# Mutating an antibody Fv against a GNAT family acetyltransferase

The target is a GNAT family acetyltransferase from *Clostridium botulinum*.

Target sequence: MTLAETIEFDYINTETKKLFNDFDCGHEGINNFLFQKAEEFDKLGFGVTHLAIDTNKNKIVGFYTLRNSSLLYNLNSNNTIQNFGIRGMPSVEIYMFAVDVHYHSVKYNNKYNTSDFLMLNVISNMDYVTEYSASKFLILNSVEKAINFYIRNKFLPFDKNFMKYINDDKSINIDIPHPMYRKLI

Starting Fv, numbered sequentially along each chain: VH: QVQLQESGPGLVKPSETLSLTCTVSGGIFFFDRLSWIRQPPGKGLEWIGYIKHLGVTIYNPSLKSRVTISVDTAKNQFSLNLNSVTAADTAVYYCARGSPPPGSTKTLKWAMDVWGQGTPVTVSS VL: DIVMTQSPLSLPVTPGEPASMSCRSSQSVLKLLGRTFLDWYLQKPGQSPQLLIYLVSNRASGVSDRFSGSGSGTNFTLKISRVEAEDVGVYYCMQRDLTTITFGPGTKVDIK

Folding the sequences together gives this model.
């Protein structure tokens, strides 16, 4: 069976937590977020974690955590919207995004790597979000080695008009964060 | 309200290809699972296969060598091709959709909750 | 391959009384992450099948609480607490594993 035939999505619950022990994305801070923090993060309303599961191997393929956010943007340099200055642009943040090391080279199908498929799952969720609430940007802080992955998934680095303050996850601070965005509209 | 409607020829000659199309009012979404099921006269239901996100297909092993299911999201349609038909392929053919609840991506909970009306197909000389 | 069987194949019923039917599989129905992948469908005369129960015991939207499902492993039961005339039709159980979907042969429910 291929991964495409067996991959399924779920949230954190009593059954899916049983799979956490075997997960390793290659980054200890991100692993520890899943093991120690993600359930409470979800319960407190700080972010919703989505689990991708290989139902044939009973193993977490990857996960991502989404939350609402606001991207500060300097409208003065663009000026088609009159002098409002710096504004919060409604956004969704990918707070965490990780694929287990055993799936880094695994293809979902003949067209997509596993990580690209998980990103398409994020994008497809945004179709629901944008239907019910204004969401102009999808935003994240990338580690350096993941920048090319996000670029091929149509993310761009912040330019001079993008002013999101550093809200780095202190548990994952071994790299300088690289803020990136993708237009949803 | 999502509605499914099958269309295609009601009569197909032996050895030819049966081609059916299902139109999904309200659109086809990434998390949908789109199935074809058939029911021979006086018999029970037989699952043919389904297609899901990114064109992934899963087919009934007894039919796999003859079946192709495809989707055209721009037209809100998915299709069935069954090659080399015989009289044994005479049946009512249904399309069906399984979707997670709105606002959920829990694909483990899907079931076929919306069905088309069915279209009778006869394989005869 | 999983073989699904249902009993009885024909179930005459009296309105107002309870009814019960069984579904059996030749091997355990797939269970993943606490969920058993066994569904029930009703096909009323002249109509398409409609989803009745999913994942053993969950009623589909709009389905009367007169219907309940239970079971595990290879044995599953559908119950109607009080039969009504509109319950006439063929009831199919269906298993879904990682590679196939298999329907049972159906239980035909009819008024005596």
């Amino acid at each position: 069976m291929t991964l495409a035939e067996t991959i399924e999505f779920d949230y954190i619950n009593t059954e899916t937590k049983k799979l956490f022990n075997d997960f390793d994305c290659g980054h200890e801070g991100i692993n520890n977020f899943l093991f120690q923090k993600a359930e409470e993060f979800d319960k407190l309303g700080f972010g919703v974690t989505h689990l991708a599961i290989d139902t044939n191997k009973n193993k977490i393929v990857g996960f991502y955590t989404l939350r609402n956010s606001s991207l500060l943007y300097n409208l003065n340099s663009n000026n088609t919207i009159q002098n409002f200055g710096i504004r919060g642009m409604p956004s969704v943040e990918i707070y965490m995004f990780a694929v287990d090391v055993h799936y880094h080279s695994v293809k979902y199908n003949n067209k997509y790597n596993t990580s690209d498929f998980l990103m398409l799952n994020v994008i497809s969720n945004m179709d629901y979000v944008t239907e019910y609430s204004a969401s102009k940007f999808l935003i994240l802080n990338s580690v350096e080695k993941a920048i090319n992955f996000y670029i091929r998934n149509k993310f761009l680095p912040f330019d001079k008009n993008f002013m999101k303050y550093i809200n780095d996850d202190k548990s994952i601070n071994i790299d300088i964060p690289h803020p990136m965005y993708r237009k949803l509209i | 309200q999502v509605q499914l409607q099958e269309s295609g020829p009601g009569l197909v000659k032996p050895s030819e290809t049966l081609s059916l199309t299902c139109t999904v009012s309200g659109g086809i979404f990434f998390f949908d699972r789109l199935s074809w099921i058939r029911q021979p006269p006086g018999k029970g239901l037989e699952w043919i296969g389904y297609i899901k996100h990114l064109g992934v297909t899963i087919y009934n092993p007894s039919l796999k060598s003859r079946v192709t299911i495809s989707v055209d999201t721009a037209k809100n349609q998915f299709s069935l091709n069954l090659n080399s038909v015989t009289a044994a392929d005479t049946a009512v053919y249904y399309c069906a959709r399984g979707s997670p609840p709105p606002g959920s991506t829990k694909t483990l909970k899907w079931a076929m909750d919306v069905w088309g009306q069915g279209t009778p197909v006869t394989v005869s000389s | 391959d999983i073989v699904m069987t249902q009993s009885p194949l024909s179930l005459p019923v009296t309105p107002g009384e309870p009814a019960s039917m069984s579904c059996r599989s030749s091997q355990s129905v797939l269970k993943l992450l606490g969920r058993t992948f066994l569904d029930w469908y009703l096909q009323k005369p002249g109509q398409s099948p409609q989803l009745l129960i999913y994942l053993v015991s969950n009623r589909a939207s709009g389905v009367s609480d007169r219907f309940s499902g239970s079971g595990s492993g290879t044995n599953f039961t559908l119950k109607i607490s009080r039969v009504e005339a509109e319950d006439v039709g063929v009831y199919y159980c269906m298993q879904r594993d990682l590679t196939t979907i298999t329907f049972g042969p159906g239980t035909k429910v009819d008024i005596k």

All structures and binding effects described here are computed predictions, not measurements.

## Design 1: heavy S104T + heavy K106A

Q: In CDR-H3, heavy S104 grazes target Y11 and heavy K106 rests against it. What happens with threonine and alanine in their places?

A: The modelled interaction gets stronger, and this becomes the working design. Both new residues contact target Y11, and the backbone of heavy T105 gains a hydrogen bond to it. An added methyl and a shorter neighbour may together settle the loop around the ring.

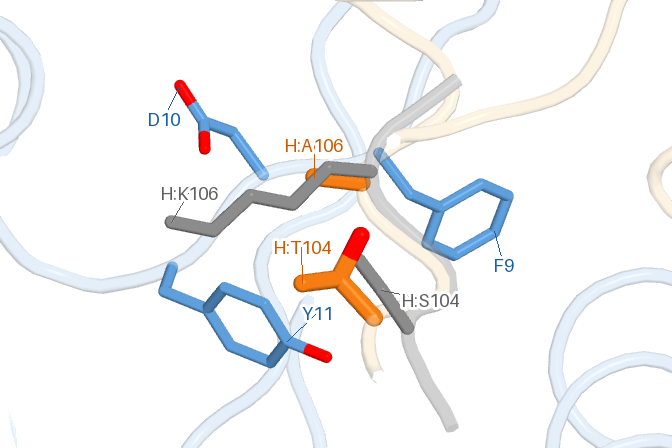
Heavy S104T + heavy K106A, with old side chains gray, new ones orange, and target F9, D10 and Y11 blue. Each close-up shows one of several predicted models, with close polar atoms joined by dashes; the discussion ignores those that don't recur across predictions.

## Design 2: heavy K52T + light L98I

Q: Heavy K52 hydrogen-bonds to the backbone of target A4 and E5, while light L98 lies against target M1, T55 and N56. How do threonine and isoleucine compare?

A: They underperform badly in silico and are dropped. No reliable pose emerges. Threonine probably lacks lysine's reach, though isoleucine's different branching could also matter.

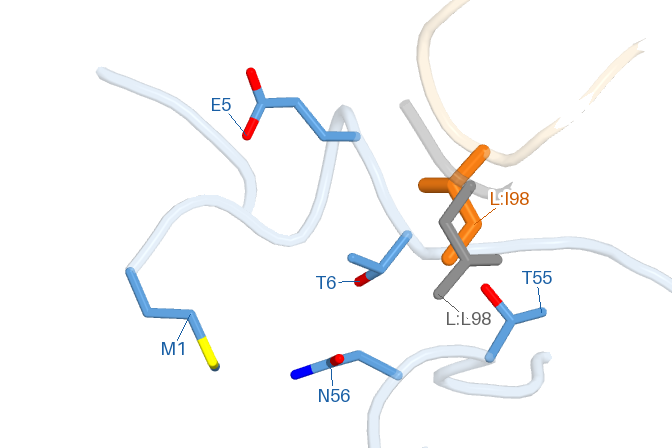
Light L98I with target M1, T55 and N56.

## Design 3: heavy F29R + heavy I58V

Q: Heavy F29 contacts target Y128, and heavy I58 contacts target E5. What do arginine and valine bring?

A: Predicted affinity hardly moves, so the working design stands. Arginine forms a salt bridge with target E131, while the shorter valine loses steady contact. The new charge pair may just offset the lost packing.

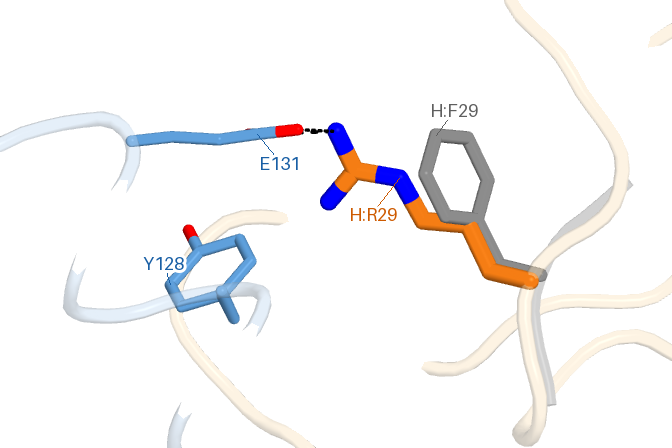
Heavy F29R with target Y128 and E131.

## Design 4: heavy F29L + heavy T105E

Q: Heavy F29 and T105 both touch target Y128, and the threonine's backbone bonds to target Y11. What if they become leucine and glutamate?

A: The pair is expected to reduce affinity and is set aside. Leucine still meets target Y128, but glutamate only brushes target Y11. Heavy T104 loses its packing and heavy L108 its backbone bond to target F9, suggesting that the charged side chain unsettles CDR-H3.

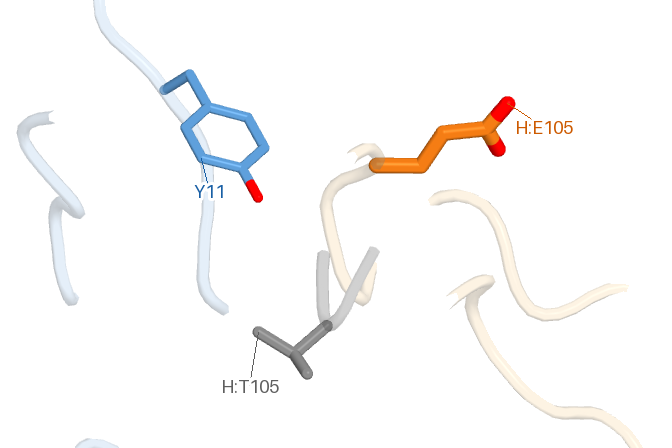
Heavy T105E with target Y11, the old binder overlaid on the new pose.

## Design 5: heavy T104S + heavy A106S

Q: Heavy T104 and A106 both sit against target Y11. How do two serines fare?

A: They perform about equally in silico and are not adopted. Heavy S106 adds hydrogen bonds to target D10 and the F9 backbone. However, heavy S104 scarcely reaches target Y11 and heavy L108 loses its backbone bond, so gains and losses plausibly cancel.

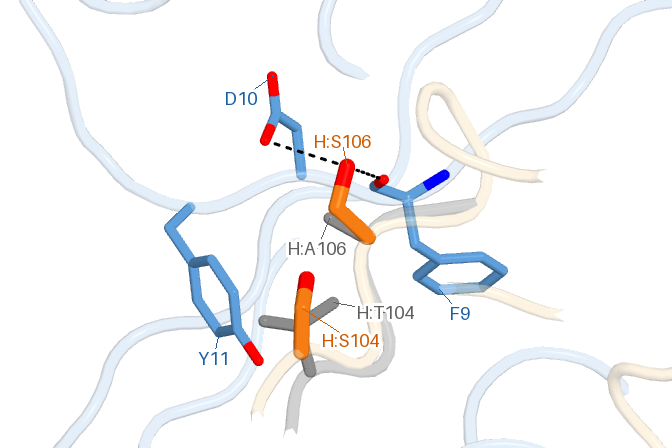
Heavy T104S + heavy A106S with target F9, D10 and Y11.

## Design 6: heavy V56Y + light G34H

Q: Heavy V56 nestles against target A4 and Y108, and light G34 skims target E15. What follows from placing a ring at each?

A: The modelled interaction gets much weaker, with no dependable pose, and both mutations are discarded. Tyrosine may crowd its site, or the light-chain loop may need glycine's flexibility.

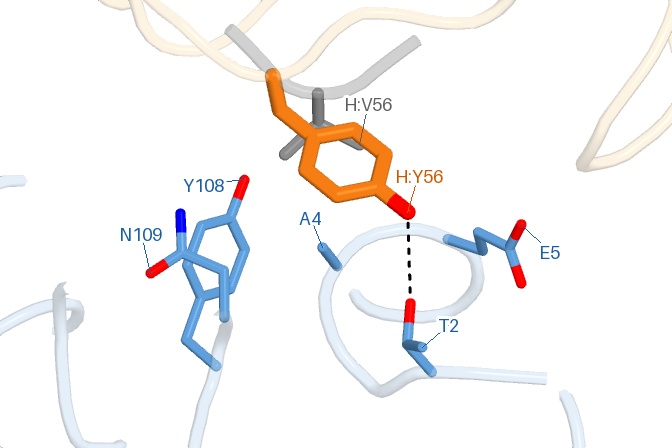
Heavy V56Y with target A4, E5, Y108 and N109.

## Design 7: heavy I28Y + light D97T

Q: Neither heavy I28 nor light D97 touches the target consistently. Do tyrosine and threonine make a difference?

A: This pair outperforms the working design in silico and is carried forward. Neither new residue makes steady contact in this model, so contacts leave the gain unexplained.

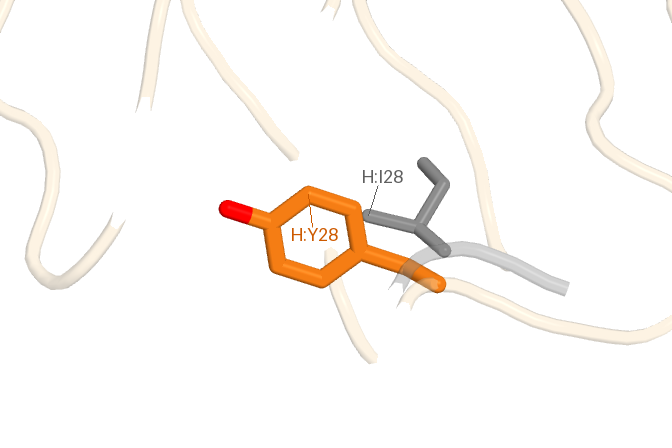
Heavy I28Y, with no target residue near enough to draw.

## Design 8: heavy G103A + heavy T104Q

Q: Heavy G103 has no lasting target contact, while heavy T104 leans on target Y11. What does enlarging both do?

A: Affinity is expected to fall, so neither mutation stays. Both new residues merely graze target Y11. Despite new contacts elsewhere, heavy T107 loses its hydrogen bond to target E8 and heavy L108 its bond to target F9. The extra bulk may shift the loop.

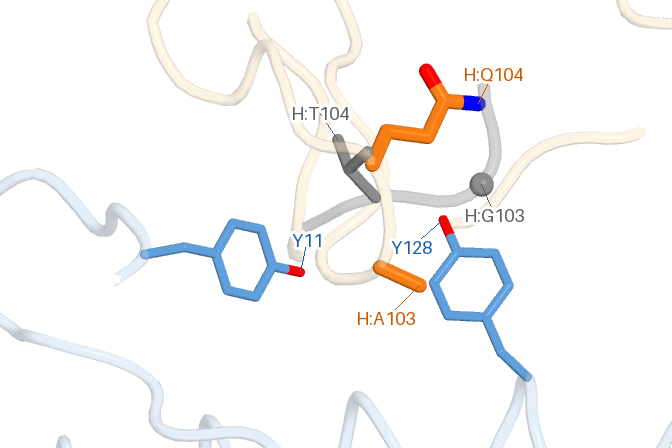
Heavy G103A + heavy T104Q with target Y11 and Y128.

## Design 9: heavy Y28I + heavy A111G

Q: Heavy Y28 and A111 lack steady target contacts here. What comes of restoring isoleucine and introducing glycine?

A: The design underperforms in silico and is left behind. Heavy F31 gains contact with target N121, but heavy K52 loses packing against target E5 and heavy L108 loses its backbone bond. Glycine may loosen CDR-H3, or the tyrosine may matter indirectly.

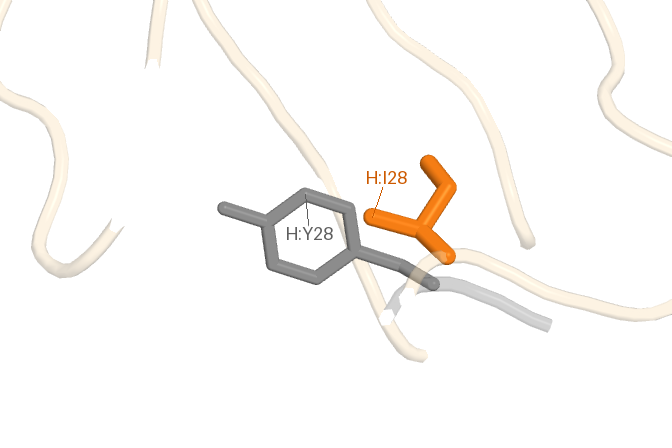
Heavy Y28I, with no target residue within drawing range.

## Design 10: heavy V56T + heavy A111R

Q: Heavy V56 touches target A4, E5 and Y108, whereas heavy A111 has no stable partner on the target. How do threonine and arginine perform?

A: Together they are expected to enhance affinity, and both join the working design. Threonine, similar in size to valine, retains target A4 and E5. Both it and heavy H53 let go of target Y108, and arginine makes no steady contact, so these changes do not explain the gain.

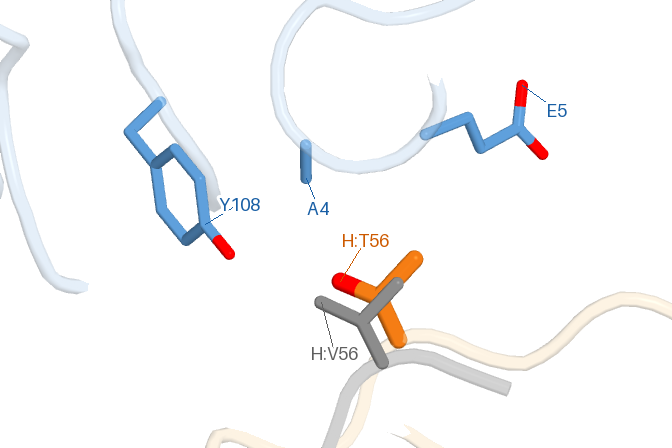
Heavy V56T with target A4, E5 and Y108.

## Design 11: heavy F31H + heavy K109R

Q: Heavy F31 lies along target S124, N125 and Y128, and heavy K109 just reaches target D10. What changes with histidine and arginine?

A: The modelled interaction is about as strong as before, and the working design stays. Histidine hydrogen-bonds to target N125, and arginine forms a salt bridge with target D10. These polar gains may only replace the lost aromatic packing.

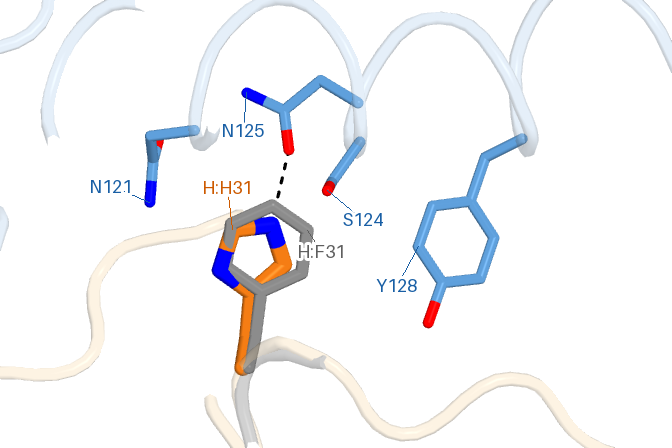
Heavy F31H with target N121, S124, N125 and Y128.

## Design 12: heavy L108P + light G34R

Q: Heavy L108 contacts target E8 and D10 and pairs backbones with target F9, while light G34 brushes target E15. What do proline and arginine do?

A: Predicted affinity drops sharply, and the pair is rejected. Arginine reaches target N13 and E15, but proline keeps only target E8. Proline has no amide hydrogen and restricts the backbone, which probably disrupts the pairing, although replacing glycine may contribute.

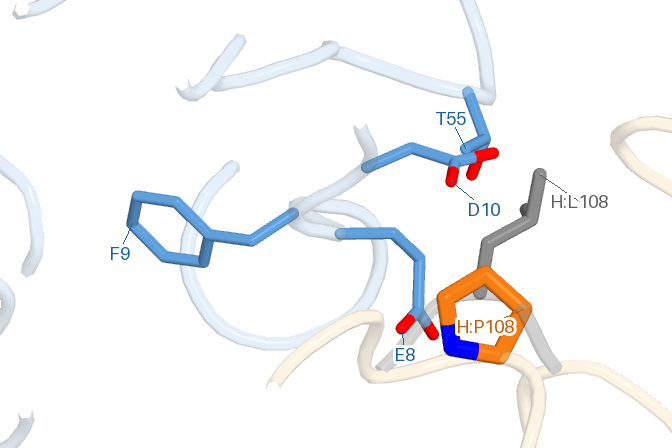
Heavy L108P with target E8, F9 and D10.

## Design 13: heavy Y28N + heavy T56N

Q: In the current model, heavy Y28 hydrogen-bonds to target S124 and D127, and heavy T56 meets target A4 and E5. How do two asparagines compare?

A: The result is roughly level in silico, and neither is kept. Heavy N28 bonds to target D127, and heavy N56 to target N109. That new bond may balance the losses, which include heavy K52's salt bridge with target E8.

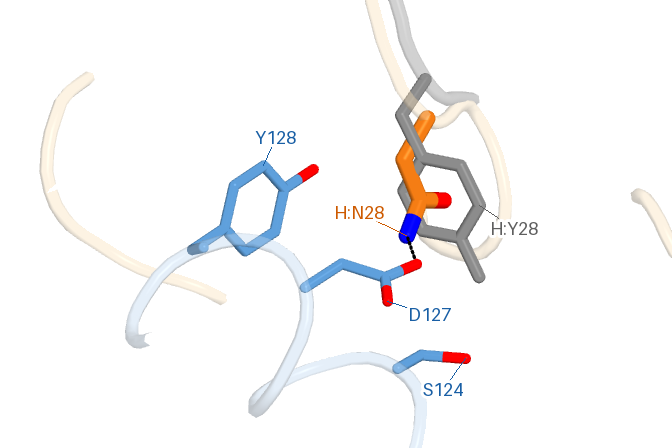
Heavy Y28N with target S124, D127 and Y128.

## Design 14: heavy T107K + light L33M

Q: Heavy T107 hydrogen-bonds to target E8 and the F9 backbone, and light L33 sits among target E15, T16, L19 and I53. What is the effect of lysine and methionine?

A: A large reduction in affinity is expected, so the working design is retained. No trustworthy pose is found. Lysine probably cannot reproduce threonine's short-range bonds, and methionine may fit leucine's niche poorly.

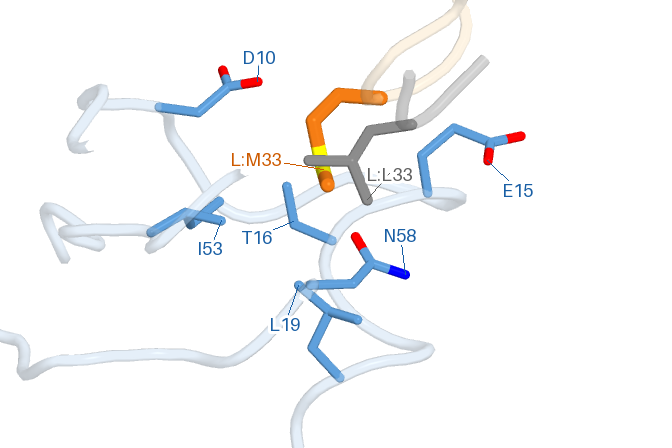
Light L33M with target E15, T16, L19 and I53.

## Design 15: heavy F30L + heavy T104I

Q: Heavy F30 covers target L120, N121 and S124, and heavy T104 touches target Y11. What happens with leucine and isoleucine?

A: The modelled interaction becomes far weaker, and the mutations are dropped. Isoleucine still meets target Y11, but leucine misses target N121. Heavy F31, K52 and L108 also lose contacts, hinting that the altered shapes disturb the wider interface.

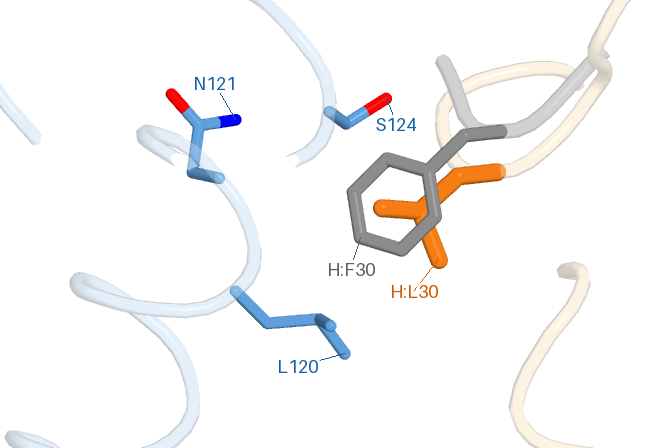
Heavy F30L with target L120, N121 and S124.

## The final design

Design 10 is the best overall and far outperforms the start in silico. It carries heavy I28Y + V56T + S104T + K106A + A111R, with light D97T.

Final sequence: VH: QVQLQESGPGLVKPSETLSLTCTVSGGYFFFDRLSWIRQPPGKGLEWIGYIKHLGTTIYNPSLKSRVTISVDTAKNQFSLNLNSVTAADTAVYYCARGSPPPGTTATLKWRMDVWGQGTPVTVSS VL: DIVMTQSPLSLPVTPGEPASMSCRSSQSVLKLLGRTFLDWYLQKPGQSPQLLIYLVSNRASGVSDRFSGSGSGTNFTLKISRVEAEDVGVYYCMQRTLTTITFGPGTKVDIK

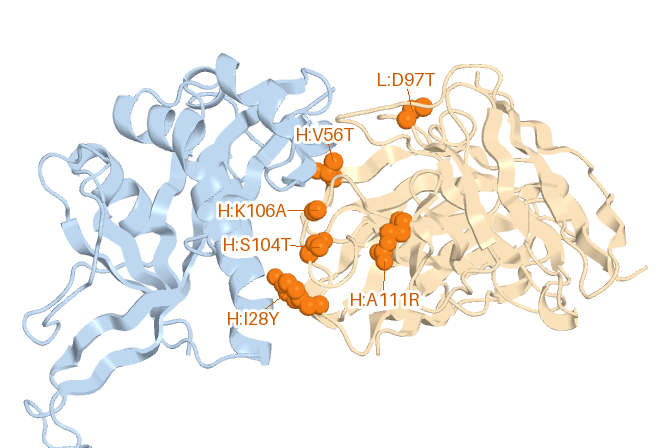
The final complex, with the target pale blue, the binder pale orange and mutated side chains as orange spheres.

## What this target wants

The predictions favor a CDR-H3 that pairs with the target strand at E8–D10 through heavy T107 and L108, with compact residues at heavy 104–106 beside target Y11. They also favor aromatics at heavy 28, 30 and 31 along the target's L120–Y128 helix, and long positive side chains at heavy 33 and 52 near target E8. A modestly sized residue suits heavy 56, and leucines at light 33 and 98 supply further packing.

Because mutations come in pairs, individual blame remains an inference. Still, the predictions argue against proline at heavy 108, long charged residues at heavy 105 or 107, shortening heavy 30 or 52, and added bulk at heavy 56, heavy 104 or light 34. Extra polar bonds bring little predicted benefit when they cost existing contacts.